Interviewer: The target is an endonuclease from Bacteria candidate phyla, possibly a single domain of it: MNDLKTKGQLGEQLAQERYLARGYQLKAKNFTIRGGEIDLVMQKADELVFVEVKVVDGIQDWTSYLSARKFQALERSIEAYCFREGWEESVRLDVVFIARGKVLEVYENVSNN

The starting binder is: DDNLTPGQRRRYLRFQMWVVLRMLEKMGLVDPDDPKITENLIEALQKHPGEFPPEVVEAYLKLAEAAKTDPEARKQLDNIIEQVKRSQ

In silico complex, binder last:
């Protein structure tokens, strides 16, 4: 299994395992709306964490990979999920960069501050 | 066209600023632990024109200038620097 779909699924699994090991619970995978999707939704206590997983090759991929349009699509998807679930507590968007089968970097974009 | 709300624009810009500072650190152009990190960051951005998004460069220039007199601006800049330190 050596296609791009397999690499993406492995990256999402690595990210999920990282959050599970830190005491988060999985709430959803691949939540999708028209115009957007969220790779993972994790929860710990009163905080809901939305996770975007990016499989990258290097530093240049970081700056070009998350466009303003993609960021806006992520925020729309977060709003849709919260509306559907009636969630009114704390939310946070994290971006996890995976390289060579490892978590390279985690950016905790602490709930729109 | 960019339909970001002011809040979305602020959050996206802050994320980009974090990424750029981390890139500079990985390139060996700045050291987040150096007491002169703010000056060195600005110098590095100015010596590499066209390599970083103009809005990020402008945001750092404005934030660094404001941080000289505004405690809230200083806190914001220090938070970005601290996030890069914790990524190590």
């Amino acid at each position: 299994m050596n296609d791009l779909k397999t690499k993406g699924q492995l990256g999402e699994q690595l990210a999920q395992e990282r959050y599970l090991a830190r005491g988060y619970q999985l709430k959803a995978k691949n939540f999708t709306i028209r115009g957007g999707e969220i790779d993972l939704v994790m929860q710990k206590a009163d905080e809901l964490v939305f996770v975007e997983v990016k499989v990258v090759d290097g530093i240049q991929d970081w700056t070009s990979y998350l466009s303003a349009r993609k960021f806006q699509a992520l925020e729309r998807s977060i709003e849709a999920y919260c509306f559907r679930e009636g969630w009114e507590e704390s939310v946070r968007l994290d971006v996890v960069f995976i390289a060579r089968g490892k978590v390279l970097e985690v950016y905790e974009n602490v709930s729109n501050n | 066209d960019d339909n970001l709300t002011p809040g979305q624009r602020r959050r996206y810009l802050r994320f980009q600023m974090w990424v750029v500072l981390r890139m500079l650190e990985k390139m060996g152009l700045v050291d987040p632990d150096d007491p002169k990190i703010t000056e060195n960051l600005i110098e590095a951005l100015q010596k590499h024109p066209g390599e970083f998004p103009p809005e990020v460069v402008e945001a750092y220039l404005k934030l660094a200038e404001a941080a000289k007199t505004d405690p809230e601006a200083r806190k914001q800049l220090d938070n970005i620097i601290e996030q890069v330190k914790r990524s190590q």

All structures here, and all verdicts on whether a mutation helps binding, are computed rather than measured.

The first trial changes binder Phe15 to Asn and Arg22 to His. What is at stake?

Designer: Both sit in helix 1. Phe15 rests against target Leu66, Val95, Phe97 and Tyr107, while Arg22 lies against target Trp62 and forms a salt bridge with Glu105. Predicted affinity falls sharply, and the starting design remains the incumbent, the best so far. No reliable bound arrangement emerges. Losing hydrophobic burial and a charge pair probably explains this, though the effects cannot be separated.

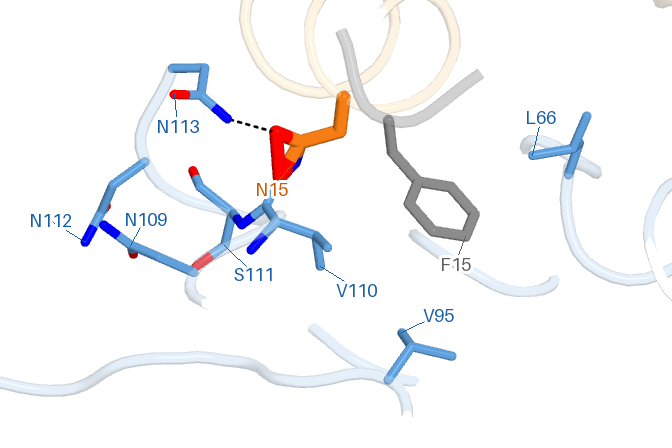
Binder Phe15 (gray) to Asn (orange), with target residues in blue, including Leu66, Val95 and Val110. Each close-up shows one of several predicted models, with close polar atoms joined by dashes; the text goes by what most predictions agree on, which may be fewer bonds.

Interviewer: What about binder Glu51 to Lys?

Designer: This loop residue has no lasting contact with the target. Predicted affinity is essentially unchanged, so the incumbent stays. The lysine grazes target Trp62 and binder Val19 gains contact with target Tyr65, apparently to little effect.

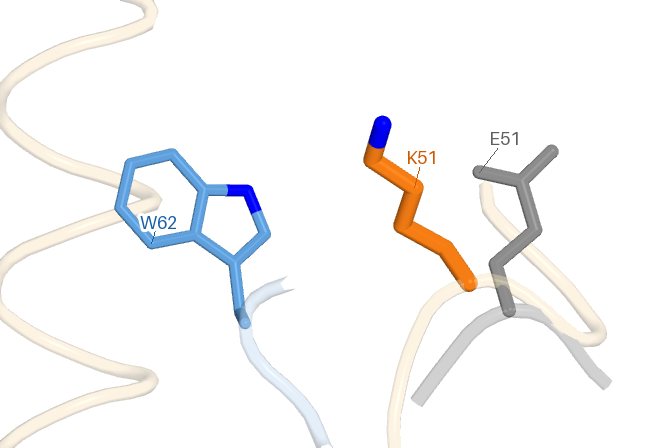
Binder Glu51 to Lys, with target Trp62.

Interviewer: And binder Arg11 to Tyr?

Designer: Arg11, in helix 1, leans on target Phe71 and forms a salt bridge with Glu75. The variant badly underperforms in silico and is dropped. It has no dependable modelled placement, perhaps because tyrosine cannot replace the positive charge.

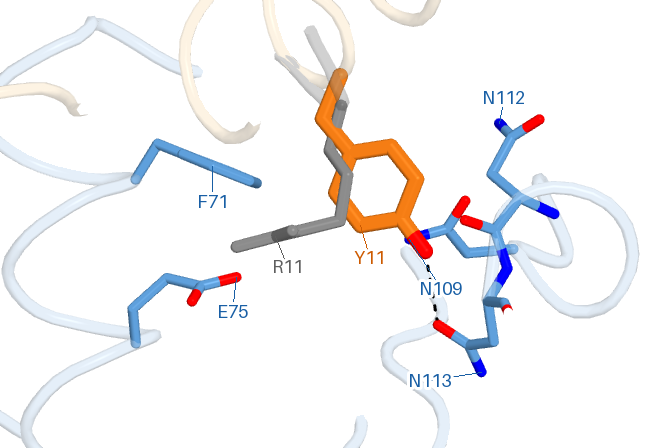
Binder Arg11 to Tyr, with target residues including Phe71 and Glu75.

Interviewer: How does binder Arg11 to Gln fare?

Designer: The same contacts with target Phe71 and Glu75 are in play. This mutation is expected to reduce affinity and is not kept. Glutamine meets target Asn109 instead, while binder Leu4 picks up target Phe71. A polar but neutral side chain seems a poor substitute for the salt bridge.

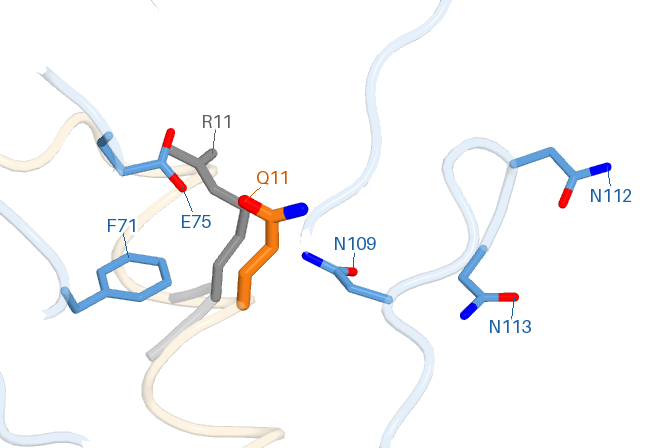
Binder Arg11 to Gln, with target residues including Phe71, Glu75 and Asn109.

Interviewer: The next trial pairs binder Trp18 to Leu with Val19 to Asp.

Designer: These helix 1 neighbours touch target Tyr107 and Trp62, respectively. Predicted affinity falls, and the incumbent stands. Leu18 still meets target Tyr107, and Asp19 hydrogen-bonds to it but leaves Trp62. Binder Arg14 and Phe15 gain target Asn113 and Val110, respectively. Those additions may not repay shrinking an aromatic side chain and putting a charge on a hydrophobic surface.

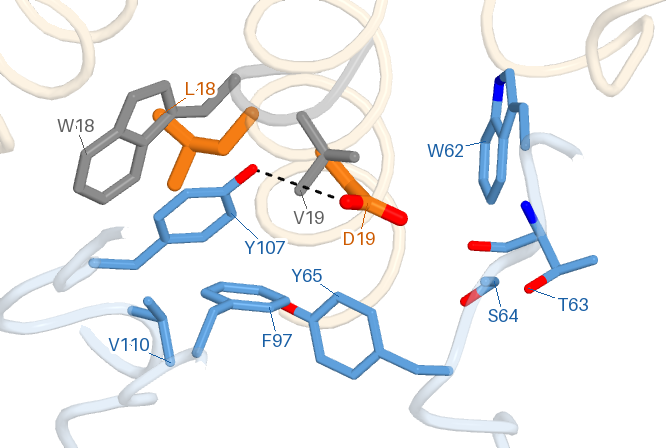
Binder Trp18 to Leu and Val19 to Asp, with target residues including Trp62 and Tyr107.

Interviewer: What happens with binder Lys26 to Arg plus Gln83 to Arg?

Designer: Lys26, in helix 1, only skims target Ile59, Leu104 and Glu105, and Gln83, in helix 4, brushes target Glu108. The pair outperforms in silico and becomes the incumbent. Arg26 settles against target Ile59 and Trp62 and forms a salt bridge with Glu105. Arg83 hydrogen-bonds to target Asn113 and the backbone of Glu108 and Asn109. Binder Phe15 and Trp18 also gain target Val110, and binder Arg22 gains target Tyr107. Arginine's reach and hydrogen-bond donors probably help, but neither mutation can be credited alone.

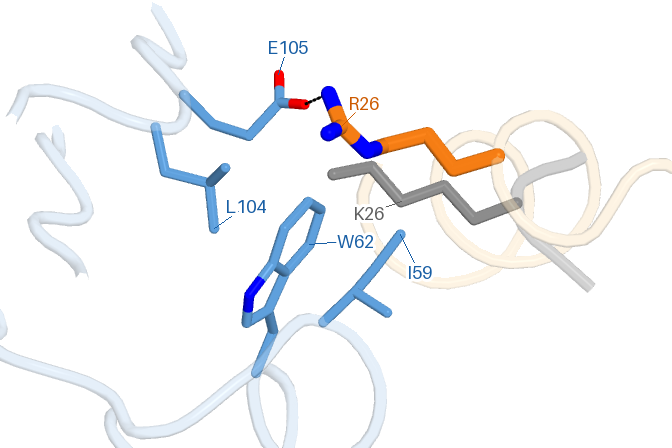
Binder Lys26 to Arg, with target Ile59, Trp62, Leu104 and Glu105.

Interviewer: And binder Trp18 to Lys with Gln88 to Arg?

Designer: Trp18 now covers target Tyr107, Glu108 and Val110, while Gln88, at the chain's end, has no regular partner. Predicted affinity falls, so both mutations are discarded. Lys18 merely grazes target Asn112, and Arg88 stays unengaged. Binder Val19 loses target Trp62 and Thr63, and binder Pro53 also loses Thr63. Removing the broad ring is the likelier cause, though it is not isolated.

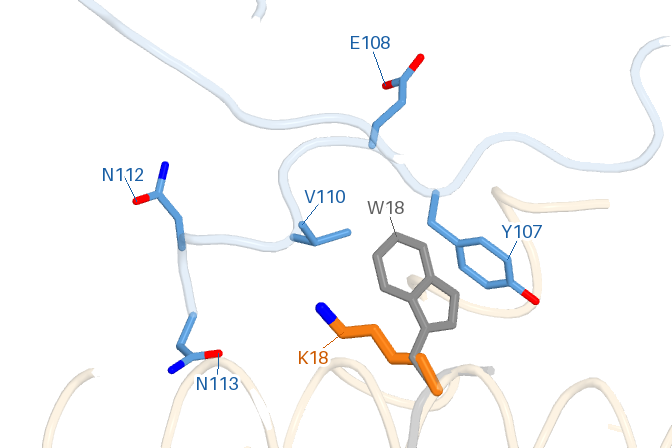
Binder Trp18 to Lys, with target residues including Tyr107, Glu108 and Val110.

Interviewer: What does binder Arg10 to Gln do?

Designer: Arg10, in helix 1, just reaches target Asn113. The variant performs about equally in silico and is not adopted. Glutamine makes no lasting contact, and binder Val19 loses target Thr63, suggesting that both contacts are dispensable.

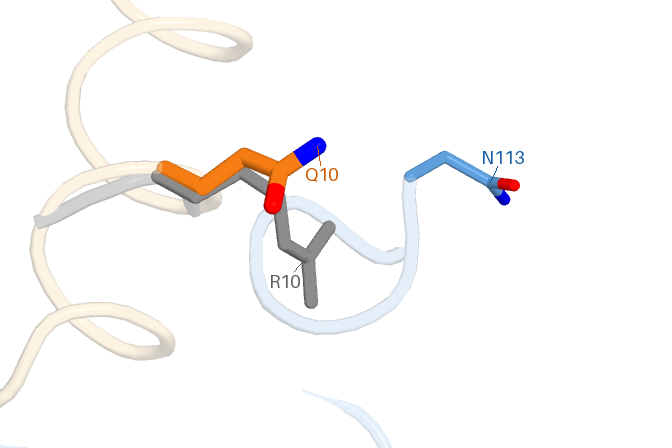
Binder Arg10 to Gln, with target Asn113.

Interviewer: How about binder Gln8 to Glu?

Designer: Gln8, early in helix 1, hydrogen-bonds to target Gln72 and Glu75. Predicted affinity rises, and the mutation joins the incumbent. Glu8 keeps the bond to target Gln72, nestles against it and adds a salt bridge with Arg76. That attraction seems to outweigh having target Glu75's negative charge nearby.

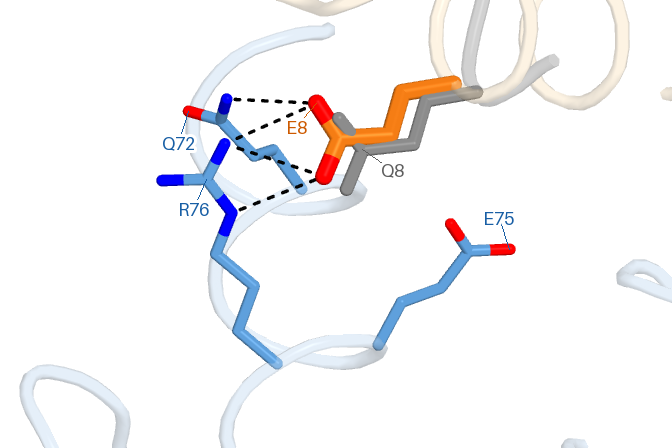
Binder Gln8 to Glu, with target Gln72, Glu75 and Arg76.

Interviewer: And binder Gln16 to Ala?

Designer: Gln16, midway along helix 1, lies against target Thr63. The mutation is expected to enhance affinity and is carried forward. Alanine only brushes target Leu66. Binder Met23 gains target Ile59, and binder Glu8 no longer sits close to target Glu75. However, binder Arg11 loses target Phe71, and binder Tyr12 loses its hydrogen bond to target Ala68's backbone. A small, helix-favoring residue may let the helix seat better, but the contacts give no clear explanation.

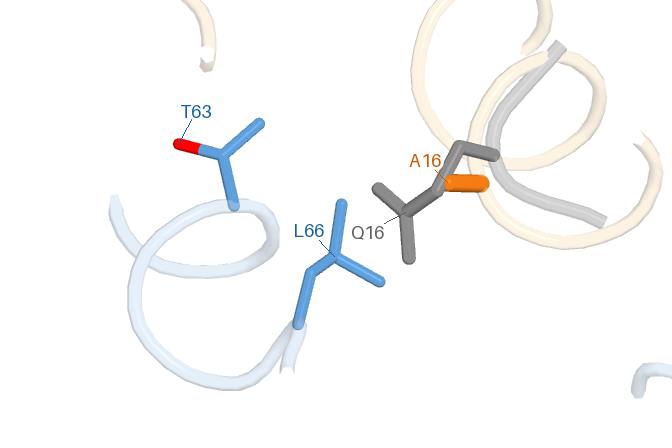
Binder Gln16 to Ala, with target Thr63 and Leu66.

Interviewer: The next trial combines binder Arg10 to Gln and Arg86 to Lys.

Designer: Neither Arg10 nor Arg86, in helix 4, consistently touches the target in this incumbent. Predicted affinity holds level, and neither mutation is kept. The replacements are equally unengaged, which probably explains it.

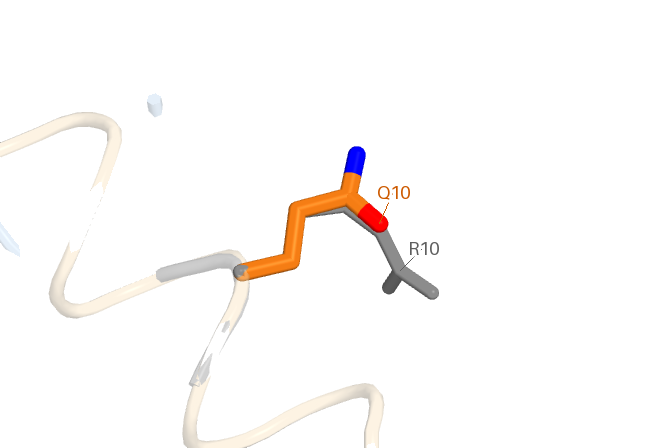
Binder Arg10 to Gln, with no target residue near enough to draw.

Interviewer: What about binder Gln76 to Glu with Ser87 to Ala?

Designer: Both are helix 4 residues currently without a regular target partner. The pair roughly ties in silico, leaving the incumbent in place. Neither new side chain finds a partner, so the added charge presumably lies outside the interface.

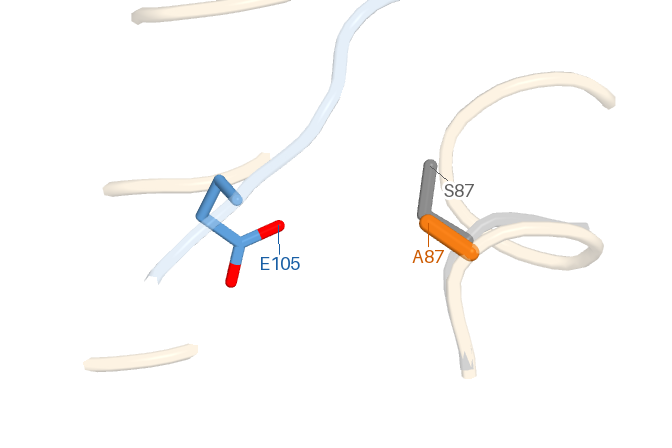
Binder Ser87 to Ala, with target Glu105.

Interviewer: How does binder Glu51 to Lys fare on this incumbent?

Designer: Glu51 now lightly touches target Thr63. Predicted affinity hardly moves, and glutamate stays. Lysine makes the same glancing contact, so charge seems unimportant here.

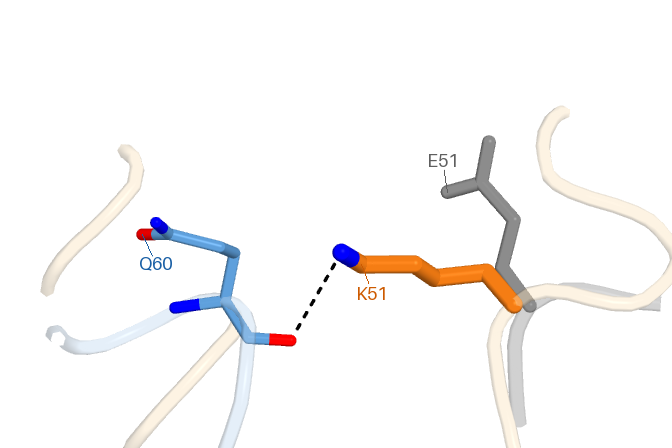
Binder Glu51 to Lys, with target Gln60.

Interviewer: And binder Ser87 to Ala alone?

Designer: Ser87 hydrogen-bonds to target Glu105 in the starting design, but has no persistent contact now. The mutation is expected to preserve affinity and is left out. Alanine is also unengaged, suggesting that the hydroxyl contributes little in this incumbent.

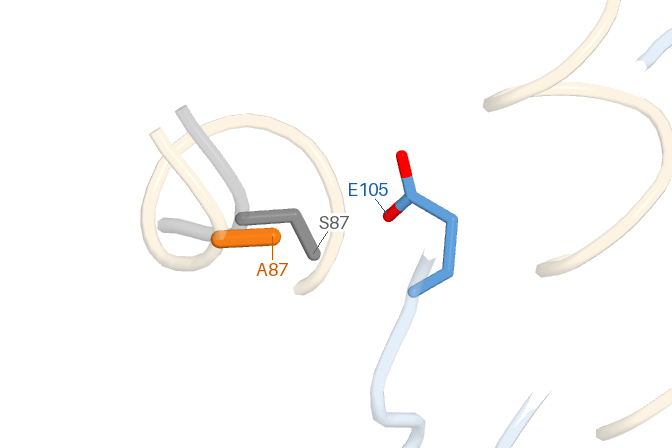
Binder Ser87 to Ala, with target Glu105.

Interviewer: What comes of binder Arg14 to Asn?

Designer: Arg14, in helix 1, rests against target Asn113. Predicted affinity is about the same, so the incumbent stands. Asparagine keeps that contact, which apparently needs neither arginine's length nor its charge.

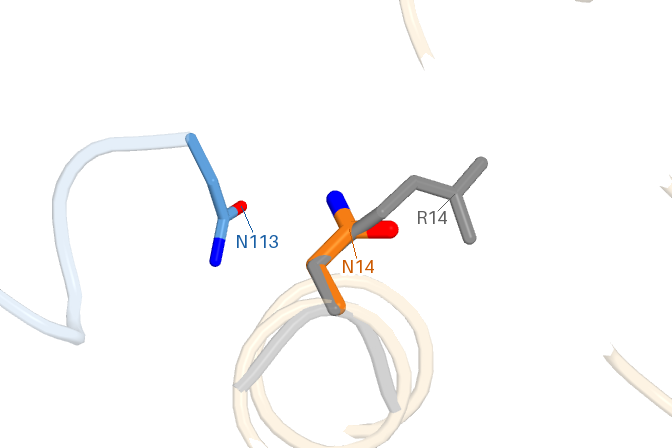
Binder Arg14 to Asn, with target Asn113.

Interviewer: What about binder Glu8 to Gln?

Designer: Glu8 hydrogen-bonds to target Gln72 and pairs with Arg76. The reversal underperforms in silico, so glutamate stays. Glutamine keeps the hydrogen bond but loses the salt bridge, while binder Arg11 regains target Phe71 and fits less snugly against Glu75. This supports the charge pair as the reason glutamate is favored.

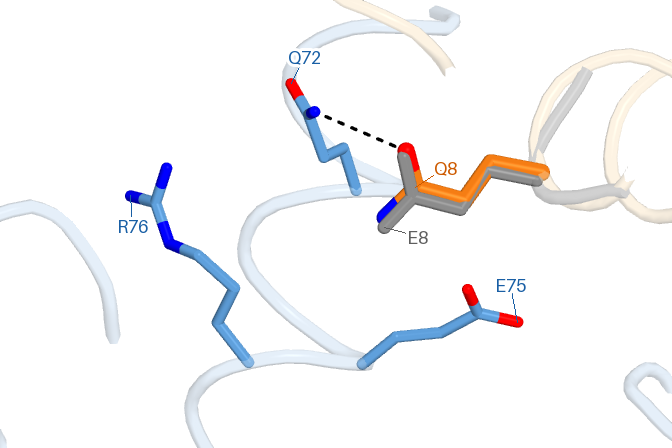
Binder Glu8 to Gln, with target Gln72, Glu75 and Arg76.

Interviewer: And binder Tyr12 to Gln?

Designer: Tyr12, in helix 1, lies across target Leu66, Ser67, Ala68 and Phe71. Predicted affinity falls steeply, and tyrosine is retained. Glutamine still meets target Ser67, Ala68 and Phe71 and hydrogen-bonds to Leu66's backbone, while binder Glu8 again approaches the like-charged target Glu75. The ring probably fills this surface better, though the contacts alone hardly explain so large a drop.

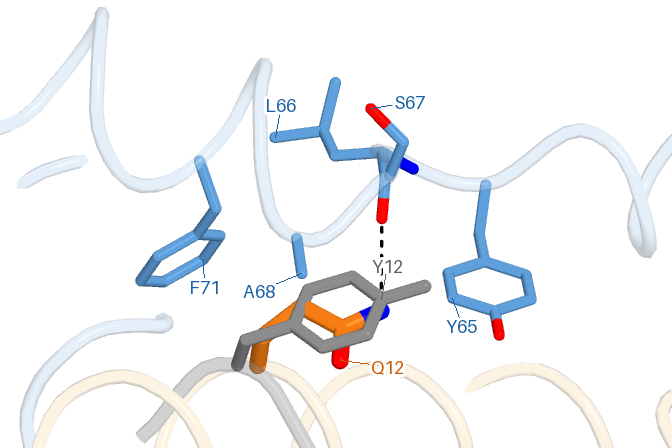
Binder Tyr12 to Gln, with target residues including Leu66, Ser67, Ala68 and Phe71.

Interviewer: How does binder Arg11 to Tyr fare on this incumbent?

Designer: Arg11 now touches target Ser111 and keeps its salt bridge with Glu75. The mutation is expected to reduce affinity greatly and is rejected. Tyrosine lies against target Asn112 and hydrogen-bonds to its backbone, a bond that binder Arg83 loses. The bridge to target Glu75 disappears, as does binder Glu8's bridge to target Arg76, suggesting that the arginine supports a wider charged network.

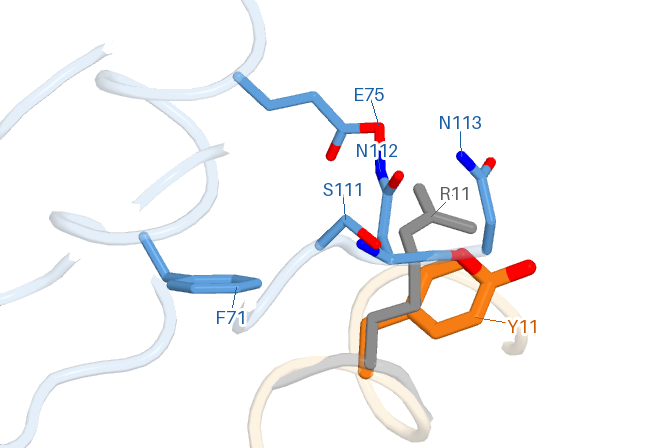
Binder Arg11 to Tyr, with target residues including Glu75, Ser111 and Asn112.

Interviewer: And binder Arg11 to Ile?

Designer: Arginine's partners are again target Glu75 and Ser111. The variant underperforms by a wide margin in silico, and the incumbent stays. Isoleucine contacts target Phe71 and Ser111, and binder Tyr12 gains a hydrogen bond to target Ser67's backbone. Like tyrosine and glutamine, isoleucine offers no positive charge to target Glu75, their likely shared weakness.

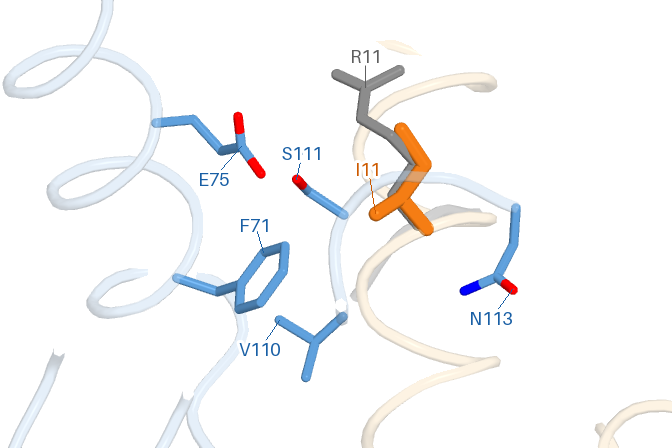
Binder Arg11 to Ile, with target residues including Phe71, Glu75 and Ser111.

Interviewer: Which design is best overall?

Designer: The binder carrying Gln8 to Glu, Gln16 to Ala, Lys26 to Arg and Gln83 to Arg far outperforms the start in silico, with a confidently predicted interface. Its sequence is: DDNLTPGERRRYLRFAMWVVLRMLERMGLVDPDDPKITENLIEALQKHPGEFPPEVVEAYLKLAEAAKTDPEARKQLDNIIERVKRSQ

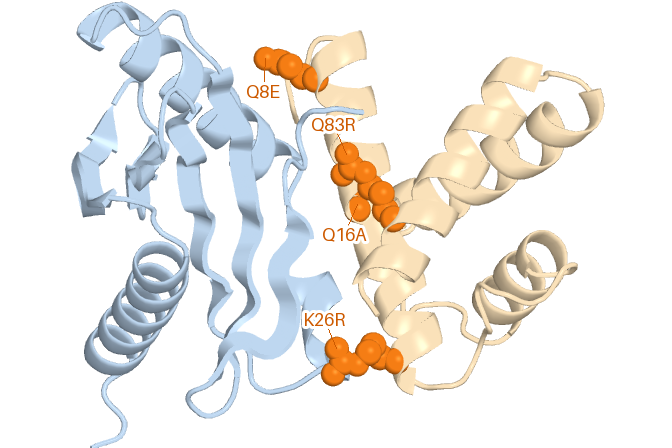
The final complex, with the target pale blue, the binder pale orange and the mutated side chains as orange spheres.

Interviewer: What does this target want from a binder?

Designer: The predictions favor a helix with a hydrophobic middle and complementary charges on either side. At one end, binder Glu8 and Arg11 pair with target Arg76 and Glu75, respectively, and single mutations support both choices. At the other, binder Arg22 and Arg26 meet target Glu105, while binder Arg83 reaches from helix 4 to the target backbone at Asn109 and Asn112. Evidence for those arginines comes only from paired mutations.

In the middle, the predictions favor aromatic binder residues at 12, 15 and 18 and a nonpolar one at 19, together covering target Trp62, Leu66, Phe71, Val95, Tyr107 and Val110. Of these binder residues, only Tyr12 is tested alone. At binder position 16, small alanine is preferred to glutamine.

They argue against neutralizing binder positions 8 or 11, or trading the hydrophobic face for polar or charged side chains, even when a new hydrogen bond appears. The mutations tried at binder positions 10, 14, 51, 76, 86 and 87 leave predicted affinity about where it is.